The binder, a nanobody, covers a loop-rich surface of bacterial RidA, a deaminase that clears reactive enamine intermediates. This patch mixes tyrosine rings and small hydrophobic side chains with lysines and exposed backbone.

Target sequence: MIKRIVIPPYDQYDLSTFVITNDLVHIGHFGGYGTKEGTLLTTIEEQMEQTLKYLEESLKEIDMSLQNIVKLTVILKNIEDFHGMHSIWEKNFDKDQYPVRTVITSDFVSDKCLVQVEGTACYK

Starting binder sequence: QLQLVESGGGLVQAGGSMRLSCAASGTSDFDLMGWHRQAPGKQRELVAKIFGGSPSYDDSVKGRFTISRDNTKNTVYLQMNSLKVEDTAVYYCAAGFFDTRGFAYWGQGTQVTVSS

Modelled complex:
């Protein structure tokens, strides 16, 4: 069974926010270099925190939280931002609930983006 | 406080031209700006957008409309030429962050009326 979930503003792209296959949720990429108020965030800590907040908000739309995440791929523009990203990671996951993590580097379509995440979540 | 303020709308004769402007207030650095329109009884539709200096257009306005942006003024423009009665609509400025939220910030709209 495949269920496709599109949560605004992803309705403006040719993408789903989530795709659910049985109990597994495939998480499309999330980034957070701008706030809902239109402020540009310029540090890795701000962007990682905002990224996880946007992801958490979207997961709530499908009755999930960050605690349902099983795997995240963290994509950094600069590897030097690893420790700043990790400091926010530690604040957002309980120590008995850490997801599997892989960190890679890449350029992004927007040159303002320092971090994105994508991954997988699971219902109970 | 972020505001998008449109200007330049009004009444114009078919075949005429009009330029819309939209300024974003506050300290914002959007990488995506654009124009949508909504005719009476219709759904809002994308007219033109500009991302990182690259414009794109709905087929119905290609060759007649030109979107441009002044990043130093955080302002986007829509030059509308060869206007048709079917271009009559409320035109909304929109802005956002392409990779994160898309068009998430909207103006209040400006009426464009094209008379025959």
């Amino acid at each position: 069974m495949i269920k496709r979930i599109v949560i605004p503003p992803y309705d403006q792209y040719d993408l789903s926010t989530f795709v659910i296959t049985n109990d597994l949720v495939h998480i499309g990429h999330f980034g957070g270099y701008g706030t809902k108020e239109g402020t540009l965030l310029t540090t890795i800590e701000e962007q990682m925190e905002q990224t996880l907040k946007y992801l958490e908000e979207s997961l709530k739309e499908i009755d999930m939280s960050l605690q349902n995440i099983v795997k995240l791929t963290v994509i950094l523009k600069n590897i030097e931002d690893f420790h700043g990203m990790h400091s926010i990671w530690e604040k957002n996951f309980d120590k008995d609930q850490y997801p599997v993590r892989t960190v890679i580097t890449s350029d992004f379509v927007s040159d303002k983006c320092l971090v994105q995440v994508e991954g997988t979540a699971c219902y109970k | 406080q972020l505001q998008l303020v449109e200007s330049g709308g009004g009444l114009v004769q078919a075949g005429g031209s009009m330029r819309l402007s939209c300024a974003a207030s506050g300290t914002s650095d959007f990488d995506l700006m654009g124009w949508h329109r909504q005719a009476p009884g219709k759904q809002r539709e994308l007219v033109a957008k500009i991302f990182g200096g690259s414009p794109s257009y709905d087929d119905s306005v290609k060759g007649r409309f030109t979107i441009s942006r002044d990043n130093t003024k955080n302002t986007v423009y829509l030059q509308m030429n060869s206007l048709k009665v079917e271009d009559t609509a409320v035109y909304y400025c929109a802005a956002g962050f392409f990779d994160t939220r898309g068009f998430a910030y909207w103006g209040q709209g400006t009426q464009v009326t094209v008379s025959s």

Residues are numbered sequentially along each chain, not by an antibody scheme. At the start, the binder's CDR1 loop reaches target Tyr33 and Lys112, CDR2 rests on target Val109, and CDR3 spreads over target Tyr13, Tyr33 and Tyr54. All structures and binding effects here are predicted by computation, not measured at the bench. Each candidate adds mutations to the best design so far, the template, and is compared with it.

## Candidate 1: positions 101 to 103

The mutations are p.Arg101Leu + p.Gly102Asp + p.Phe103Tyr, in CDR3. Binder Arg101 lies against target Tyr54, while the backbones of Gly102 and Phe103 hydrogen-bond to target Tyr13 and Gln12, respectively.

After these mutations, the binder shows a loss in predicted affinity, and the template stays. No reliable pose emerges, so contacts cannot explain the loss.

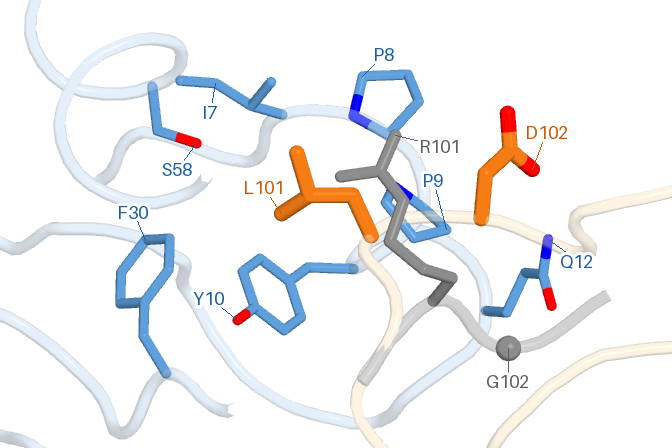
Mutations p.Arg101Leu + p.Gly102Asp are laid onto the template's pose near target Tyr10 and Gln12, with old side chains gray, new ones orange and target residues blue. The close-ups each come from a single predicted structure, whose polar contacts are dashed; only those that persist from model to model count as bonds in the text.

## Candidate 2: positions 100 and 101

Next comes p.Thr100Met + p.Arg101Ala. Binder Thr100 touches target Gly31 and Tyr33, and Arg101 touches target Tyr54.

Predicted binding strength seems higher than for the template, and both mutations are carried forward. Met100 settles among target Pro9, Tyr10, Phe30 and Tyr54, while Ala101 meets target Thr35 and Lys36. A flexible, nonpolar methionine plausibly suits that aromatic pocket, though the gain belongs to the pair.

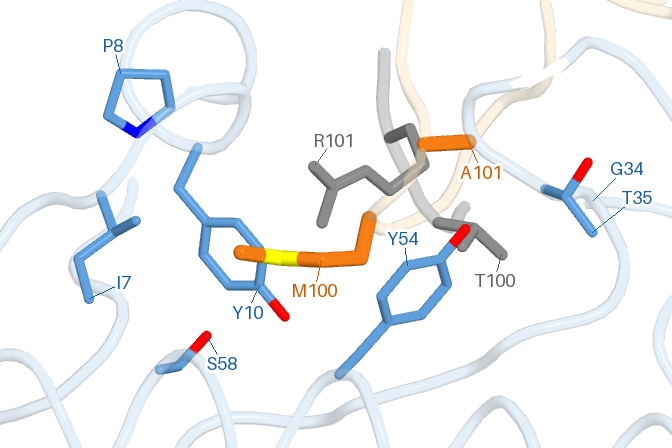
Mutations p.Thr100Met + p.Arg101Ala appear with target Tyr10, Thr35 and Tyr54.

## Candidate 3: positions 97 and 100

The pair p.Phe97Gly + p.Met100Tyr replaces that methionine along with binder Phe97, which rests on target Tyr33, Gly34 and Gly38 through Leu40.

If both are made, the binder is predicted to bind far worse, so neither is kept. There is no dependable pose to inspect. Stripping a ring from one site and crowding another could each contribute.

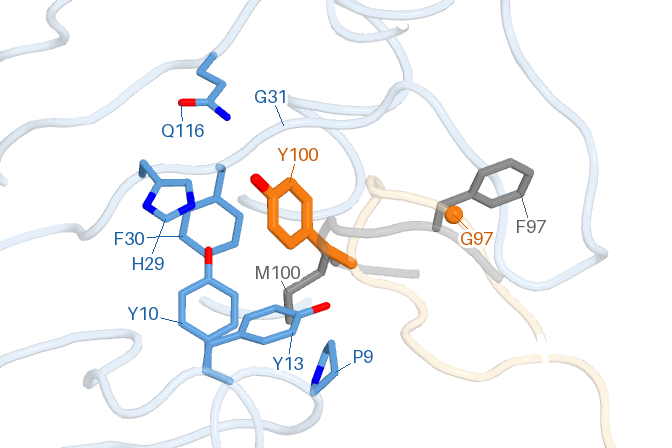
Mutations p.Phe97Gly + p.Met100Tyr are laid onto the template's pose near target Tyr10, Tyr13 and Phe30.

## Candidate 4: positions 29 and 98

This candidate carries p.Asp29Tyr + p.Phe98Tyr. Binder Asp29, in CDR1, forms a salt bridge with target Lys112. Binder Phe98 touches target Tyr13 and Val109, and its backbone bonds to target Tyr33.

After the exchange, computed affinity falls, and the template stands. Tyr98 preserves the old contacts, whereas Tyr29 touches the lysine without a salt bridge. Suspicion falls on position 29, but a double mutation cannot settle the matter.

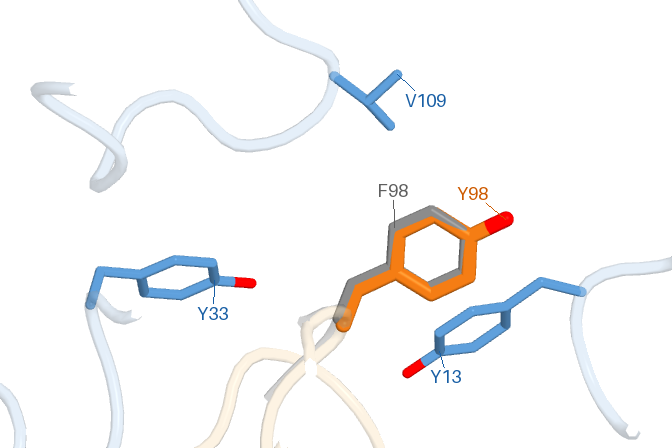
Mutation p.Phe98Tyr appears with target Tyr13, Tyr33 and Val109.

## Candidate 5: position 97

Mutation p.Phe97Tyr adds a hydroxyl to the ring lying on the target loop from Tyr33 to Leu40.

Modelled binding strength seems about level with the template, which is retained. Tyr97 gains hydrogen bonds to target Tyr13 and the Gly38 backbone, but binder Ser28 and Phe30 let go of that glycine. The changes may cancel.

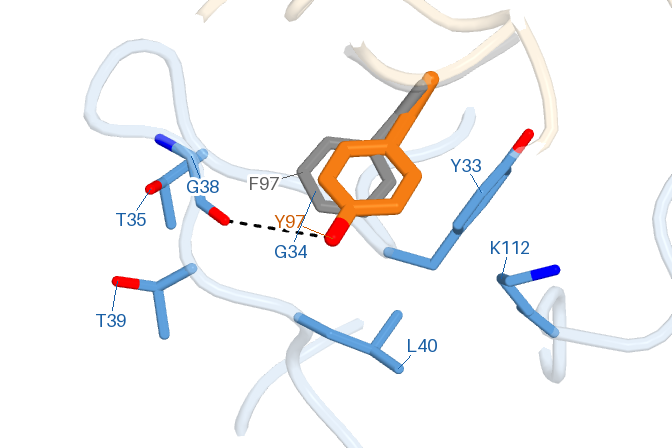
Mutation p.Phe97Tyr is shown beside target Tyr33, Gly38, Leu40 and Lys112.

## Candidate 6: position 105

Mutation p.Tyr105Phe removes a hydroxyl at the end of CDR3, where the tyrosine grazes target Glu37.

If it is made, the binder is expected to bind about equally well, and the template stays. Phe105 leans on target Glu37 and Gly38, while binder Phe30 leaves Gly38. The hydroxyl appears dispensable here.

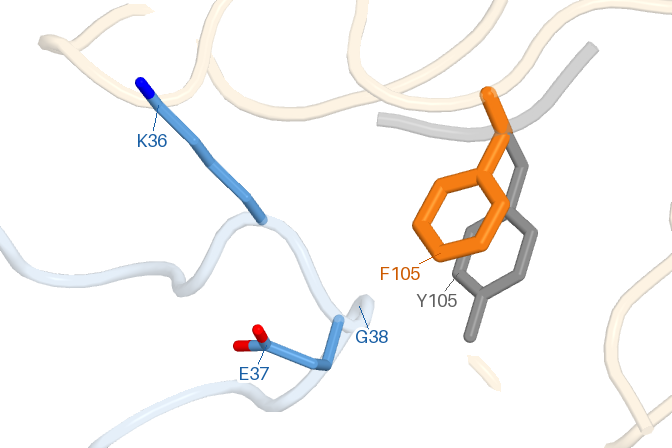
Mutation p.Tyr105Phe appears with target Lys36, Glu37 and Gly38.

## Candidate 7: position 104

Mutation p.Ala104Asp puts an acid where a CDR3 methyl group meets target Lys36.

After this change, the binder shows a large loss in predicted affinity, so alanine remains. No trustworthy pose is found. A nearby lysine does not guarantee a salt bridge: the carboxylate may lack room or be repelled by target Glu37.

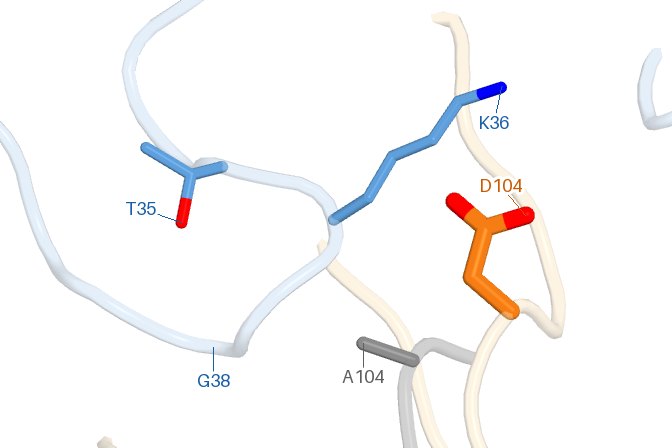
Mutation p.Ala104Asp is drawn with target Thr35, Lys36 and Gly38.

## Candidate 8: position 100

Mutation p.Met100Val shortens the side chain nestled among target Pro9, Tyr10, Phe30 and Tyr54.

Computed binding strength seems lower, and the template keeps methionine. Val100 still touches the aromatic residues but misses target Pro9, and its binder neighbours Asp99 and Ala101 also lose contacts. A short, branched side chain probably fills this pocket less well.

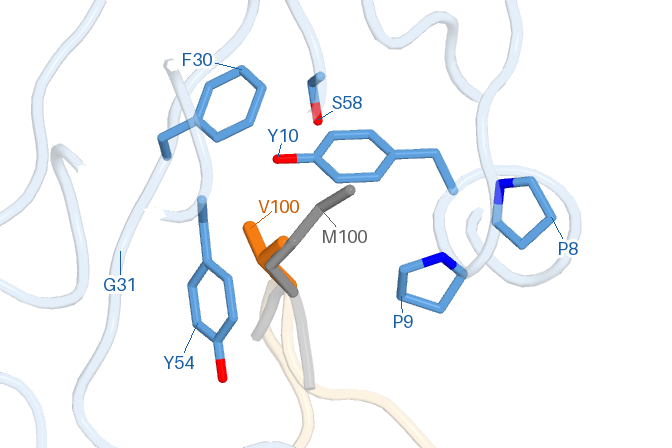
Mutation p.Met100Val appears with target Pro9, Tyr10, Phe30 and Tyr54.

## Candidate 9: position 29

Here p.Asp29Tyr comes alone, replacing the aspartate paired with target Lys112.

With this mutation, the binder is predicted to bind worse, and aspartate stays. Tyr29 touches the lysine without bridging to it, and binder Ala101 leaves target Thr35. A bulky ring may suit this polar spot poorly, which could also account for candidate 4.

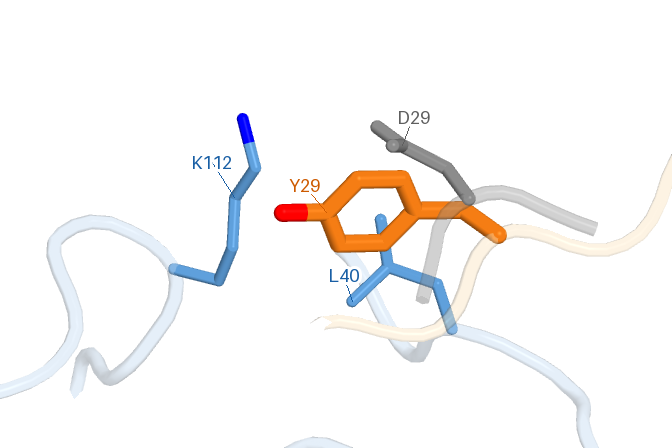
Mutation p.Asp29Tyr is shown beside target Leu40 and Lys112.

## Candidate 10: positions 101 and 104

The pair p.Ala101Arg + p.Ala104Gln enlarges two alanines. Both touch target Lys36, and Ala101 also touches target Thr35.

After both changes, modelled affinity drops, and the template holds. The pose shifts: Arg101 reaches target Pro9, Tyr10, Tyr13 and His29, while Gln104 only brushes Pro9. Long side chains may not fit where the alanines sit, and new contacts need not mean a better complex.

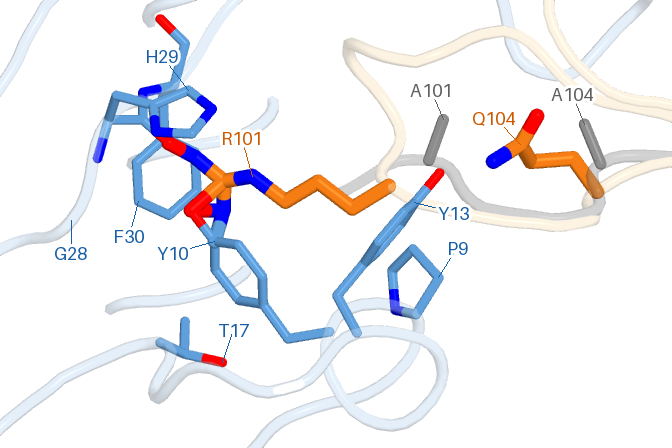
Mutations p.Ala101Arg + p.Ala104Gln appear near target Pro9, Tyr10, Tyr13 and His29, with the template laid onto the new pose.

## Candidate 11: position 52

Mutation p.Gly52Val adds a side chain at a CDR2 position with no lasting target contact.

Predicted binding strength seems higher, and this candidate becomes the template. Val52 covers target Val109 and Ser110, probably supplying nonpolar contact that glycine cannot. Binder Asp99 also trades target Tyr33 for hydrogen bonds to His29 and Gly31, so some of the benefit may be indirect.

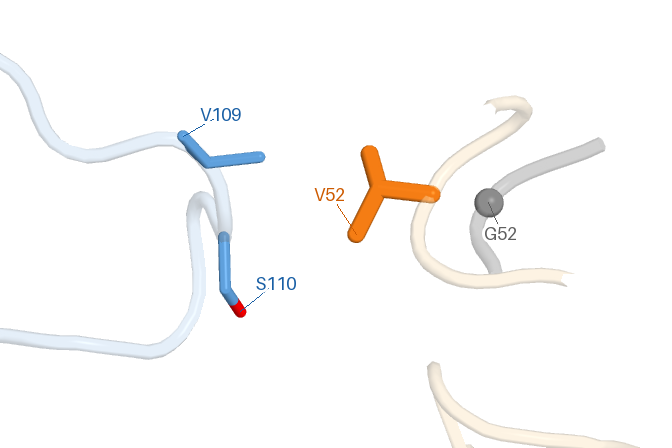
Mutation p.Gly52Val appears with target Val109 and Ser110.

## Candidate 12: positions 30 and 104

In p.Phe30Pro + p.Ala104Ser, both old residues make only glancing contact: binder Phe30 with target Gly38, and Ala104 with target Thr35 through Gly38.

If both are made, the binder is expected to bind about as well, and the template is unchanged. Pro30 finds no steady partner, while Ser104 hydrogen-bonds to the backbone of target Thr35 and Lys36. A small, neutral residue seems tolerable at 104.

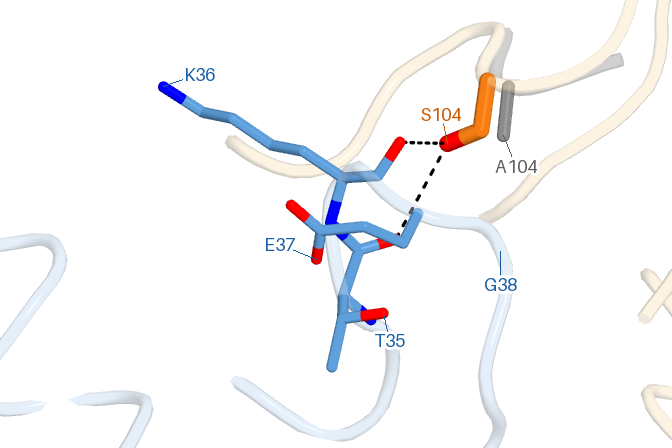
Mutation p.Ala104Ser is drawn with target Thr35 through Gly38.

## Candidate 13: positions 54, 97 and 99

This candidate combines p.Ser54Phe + p.Phe97Tyr + p.Asp99Glu. Binder Ser54, in CDR2, has no stable contact, Phe97 lies along the target's Tyr33 loop, and Asp99 hydrogen-bonds to target Tyr13, His29 and Gly31.

After these mutations, the binder gains predicted affinity, and all three enter the template. Phe54 skims target Val109, Tyr97 meets target Gly38, Leu40 and Lys112, and Glu99 touches target Pro9 and bonds to Tyr13. Binder Asp31 gains a salt bridge with target Lys112, which may help, but no single mutation can take the credit.

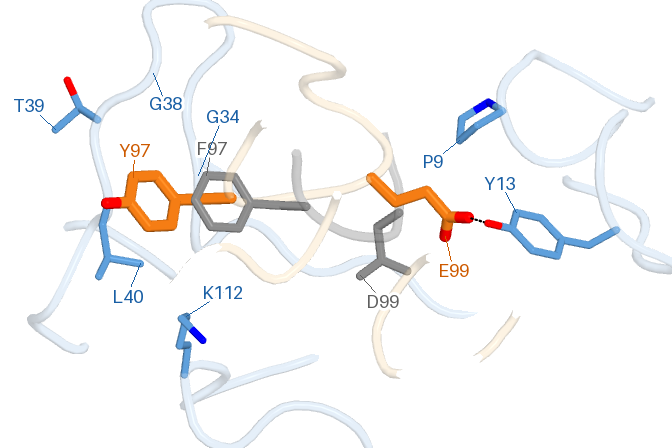
Mutations p.Phe97Tyr + p.Asp99Glu appear with target Pro9, Tyr13, Leu40 and Lys112.

## Candidate 14: positions 98, 100 and 105

The mutations are p.Phe98Thr + p.Met100Leu + p.Tyr105Ser. Binder Phe98 now covers target Gly31 through Gly34 and Tyr54, Met100 occupies its pocket, and Tyr105 bonds to the backbone of target Gly38.

Modelled binding strength seems lower, so none is adopted. Thr98 touches only target Tyr33, Leu100 misses target Pro9, and Ser105 loses steady contact. Any of these losses might be responsible.

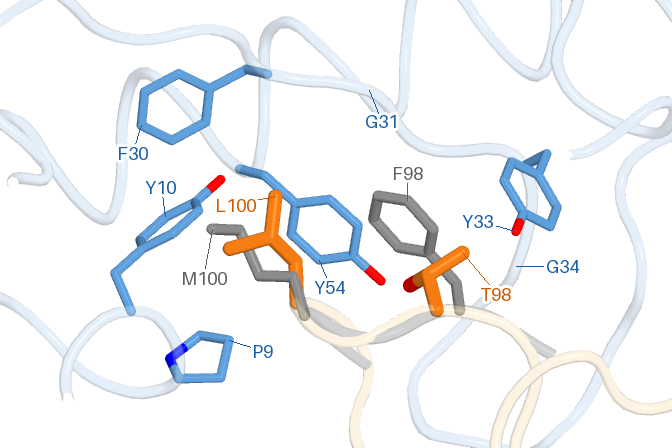
Mutations p.Phe98Thr + p.Met100Leu are shown with target Pro9, Tyr10, Tyr33 and Tyr54.

## Candidate 15: position 98

Mutation p.Phe98Gly removes the ring lying against target Gly31 through Gly34 and Tyr54.

If it is made, the binder is predicted to bind better, and glycine joins the template. Gly98 merely grazes target Tyr13, and binder Glu99 and Ala101 shed some contacts. However, binder Lys49 regains its hydrogen bond to target Gln12, Phe51 returns to target Val109, and the Tyr97 backbone bonds to target Tyr33. Glycine's small size and flexibility may let the surrounding residues seat better.

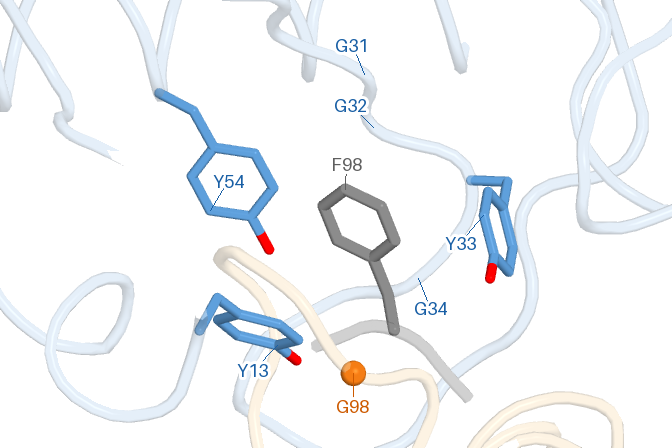
Mutation p.Phe98Gly appears with target Tyr13, Tyr33 and Tyr54.

## Candidate 16: position 29

Mutation p.Asp29Gln neutralizes a residue that holds target Lys112 through packing, a salt bridge and a backbone hydrogen bond.

After it, the binder shows near parity in computed affinity, and the template stays. Gln29 keeps only the backbone bond. The salt bridge thus seems dispensable in this template, perhaps because binder Asp31 pairs with the same lysine.

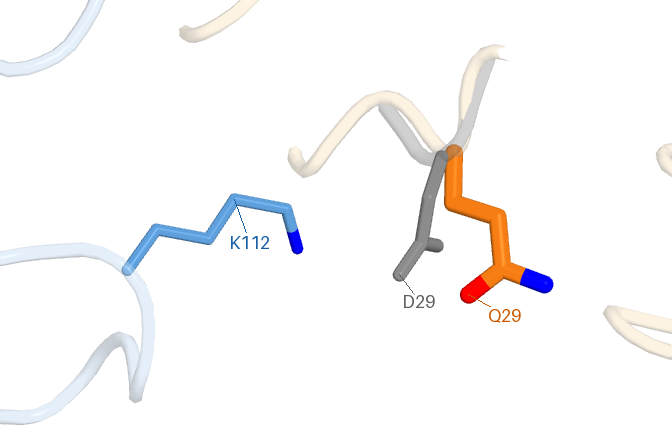
Mutation p.Asp29Gln is shown beside target Lys112.

## Candidate 17: position 100

Mutation p.Met100Val returns on the current template, where methionine touches target Tyr10, Phe30 and Tyr54.

Predicted binding strength again seems lower, and methionine remains. Val100 loses target Phe30, binder Asp31 loses its salt bridge, and binder Tyr97 loosens its hold on the target loop. The repeated result suggests that this pocket calls for reach.

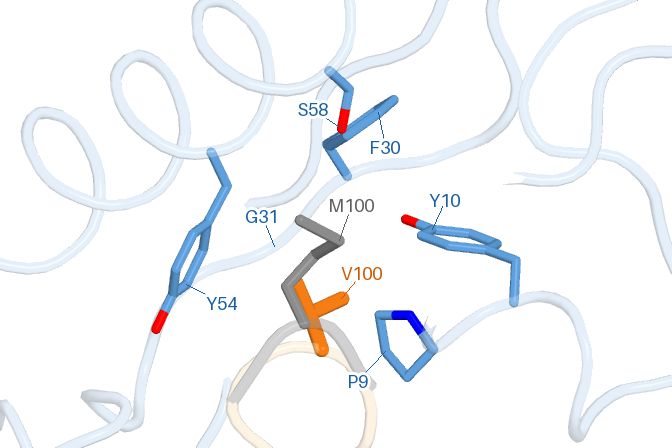
Mutation p.Met100Val is drawn with target Tyr10, Phe30 and Tyr54.

## What the predictions favor

The best design is candidate 15, predicted to bind far better than the start. It carries p.Gly52Val + p.Ser54Phe + p.Phe97Tyr + p.Phe98Gly + p.Asp99Glu + p.Thr100Met + p.Arg101Ala.

Final binder sequence: QLQLVESGGGLVQAGGSMRLSCAASGTSDFDLMGWHRQAPGKQRELVAKIFVGFPSYDDSVKGRFTISRDNTKNTVYLQMNSLKVEDTAVYYCAAGYGEMAGFAYWGQGTQVTVSS

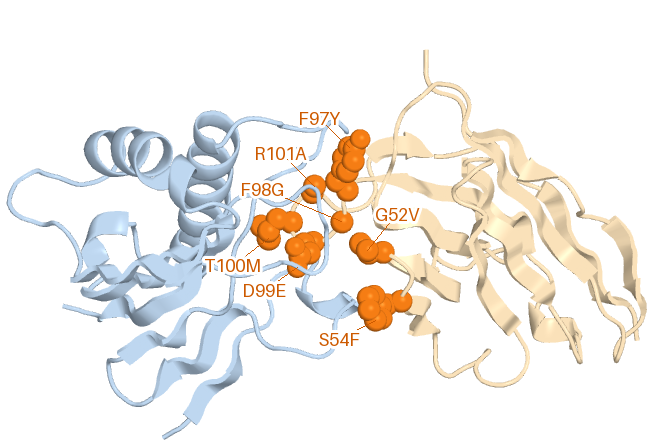
The whole final complex shows the target in pale blue and the binder in pale orange, with side chains that differ from the start as orange spheres.

The predictions favor two CDR3 anchors: a long, flexible methionine at 100 among target Tyr10, Phe30 and Tyr54, and an aromatic ring at 97 on the target loop from Tyr33 to Leu40. Around them they favor glycine at 98 and small, neutral residues at 101 and 104, although 101 is never varied alone. Binder Glu99 supplies hydrogen bonds to target Tyr13 and His29.

In CDR2, they favor a compact hydrophobe at 52, which joins binder Phe51 and Phe54 over target Val109. In CDR1, Asp29 and Asp31 pair with target Lys112, and position 29 also accepts glutamine.

The changes to avoid are tyrosine at 29, valine at 100 and especially aspartate at 104, as well as removing the ring at 97 while placing one at 100.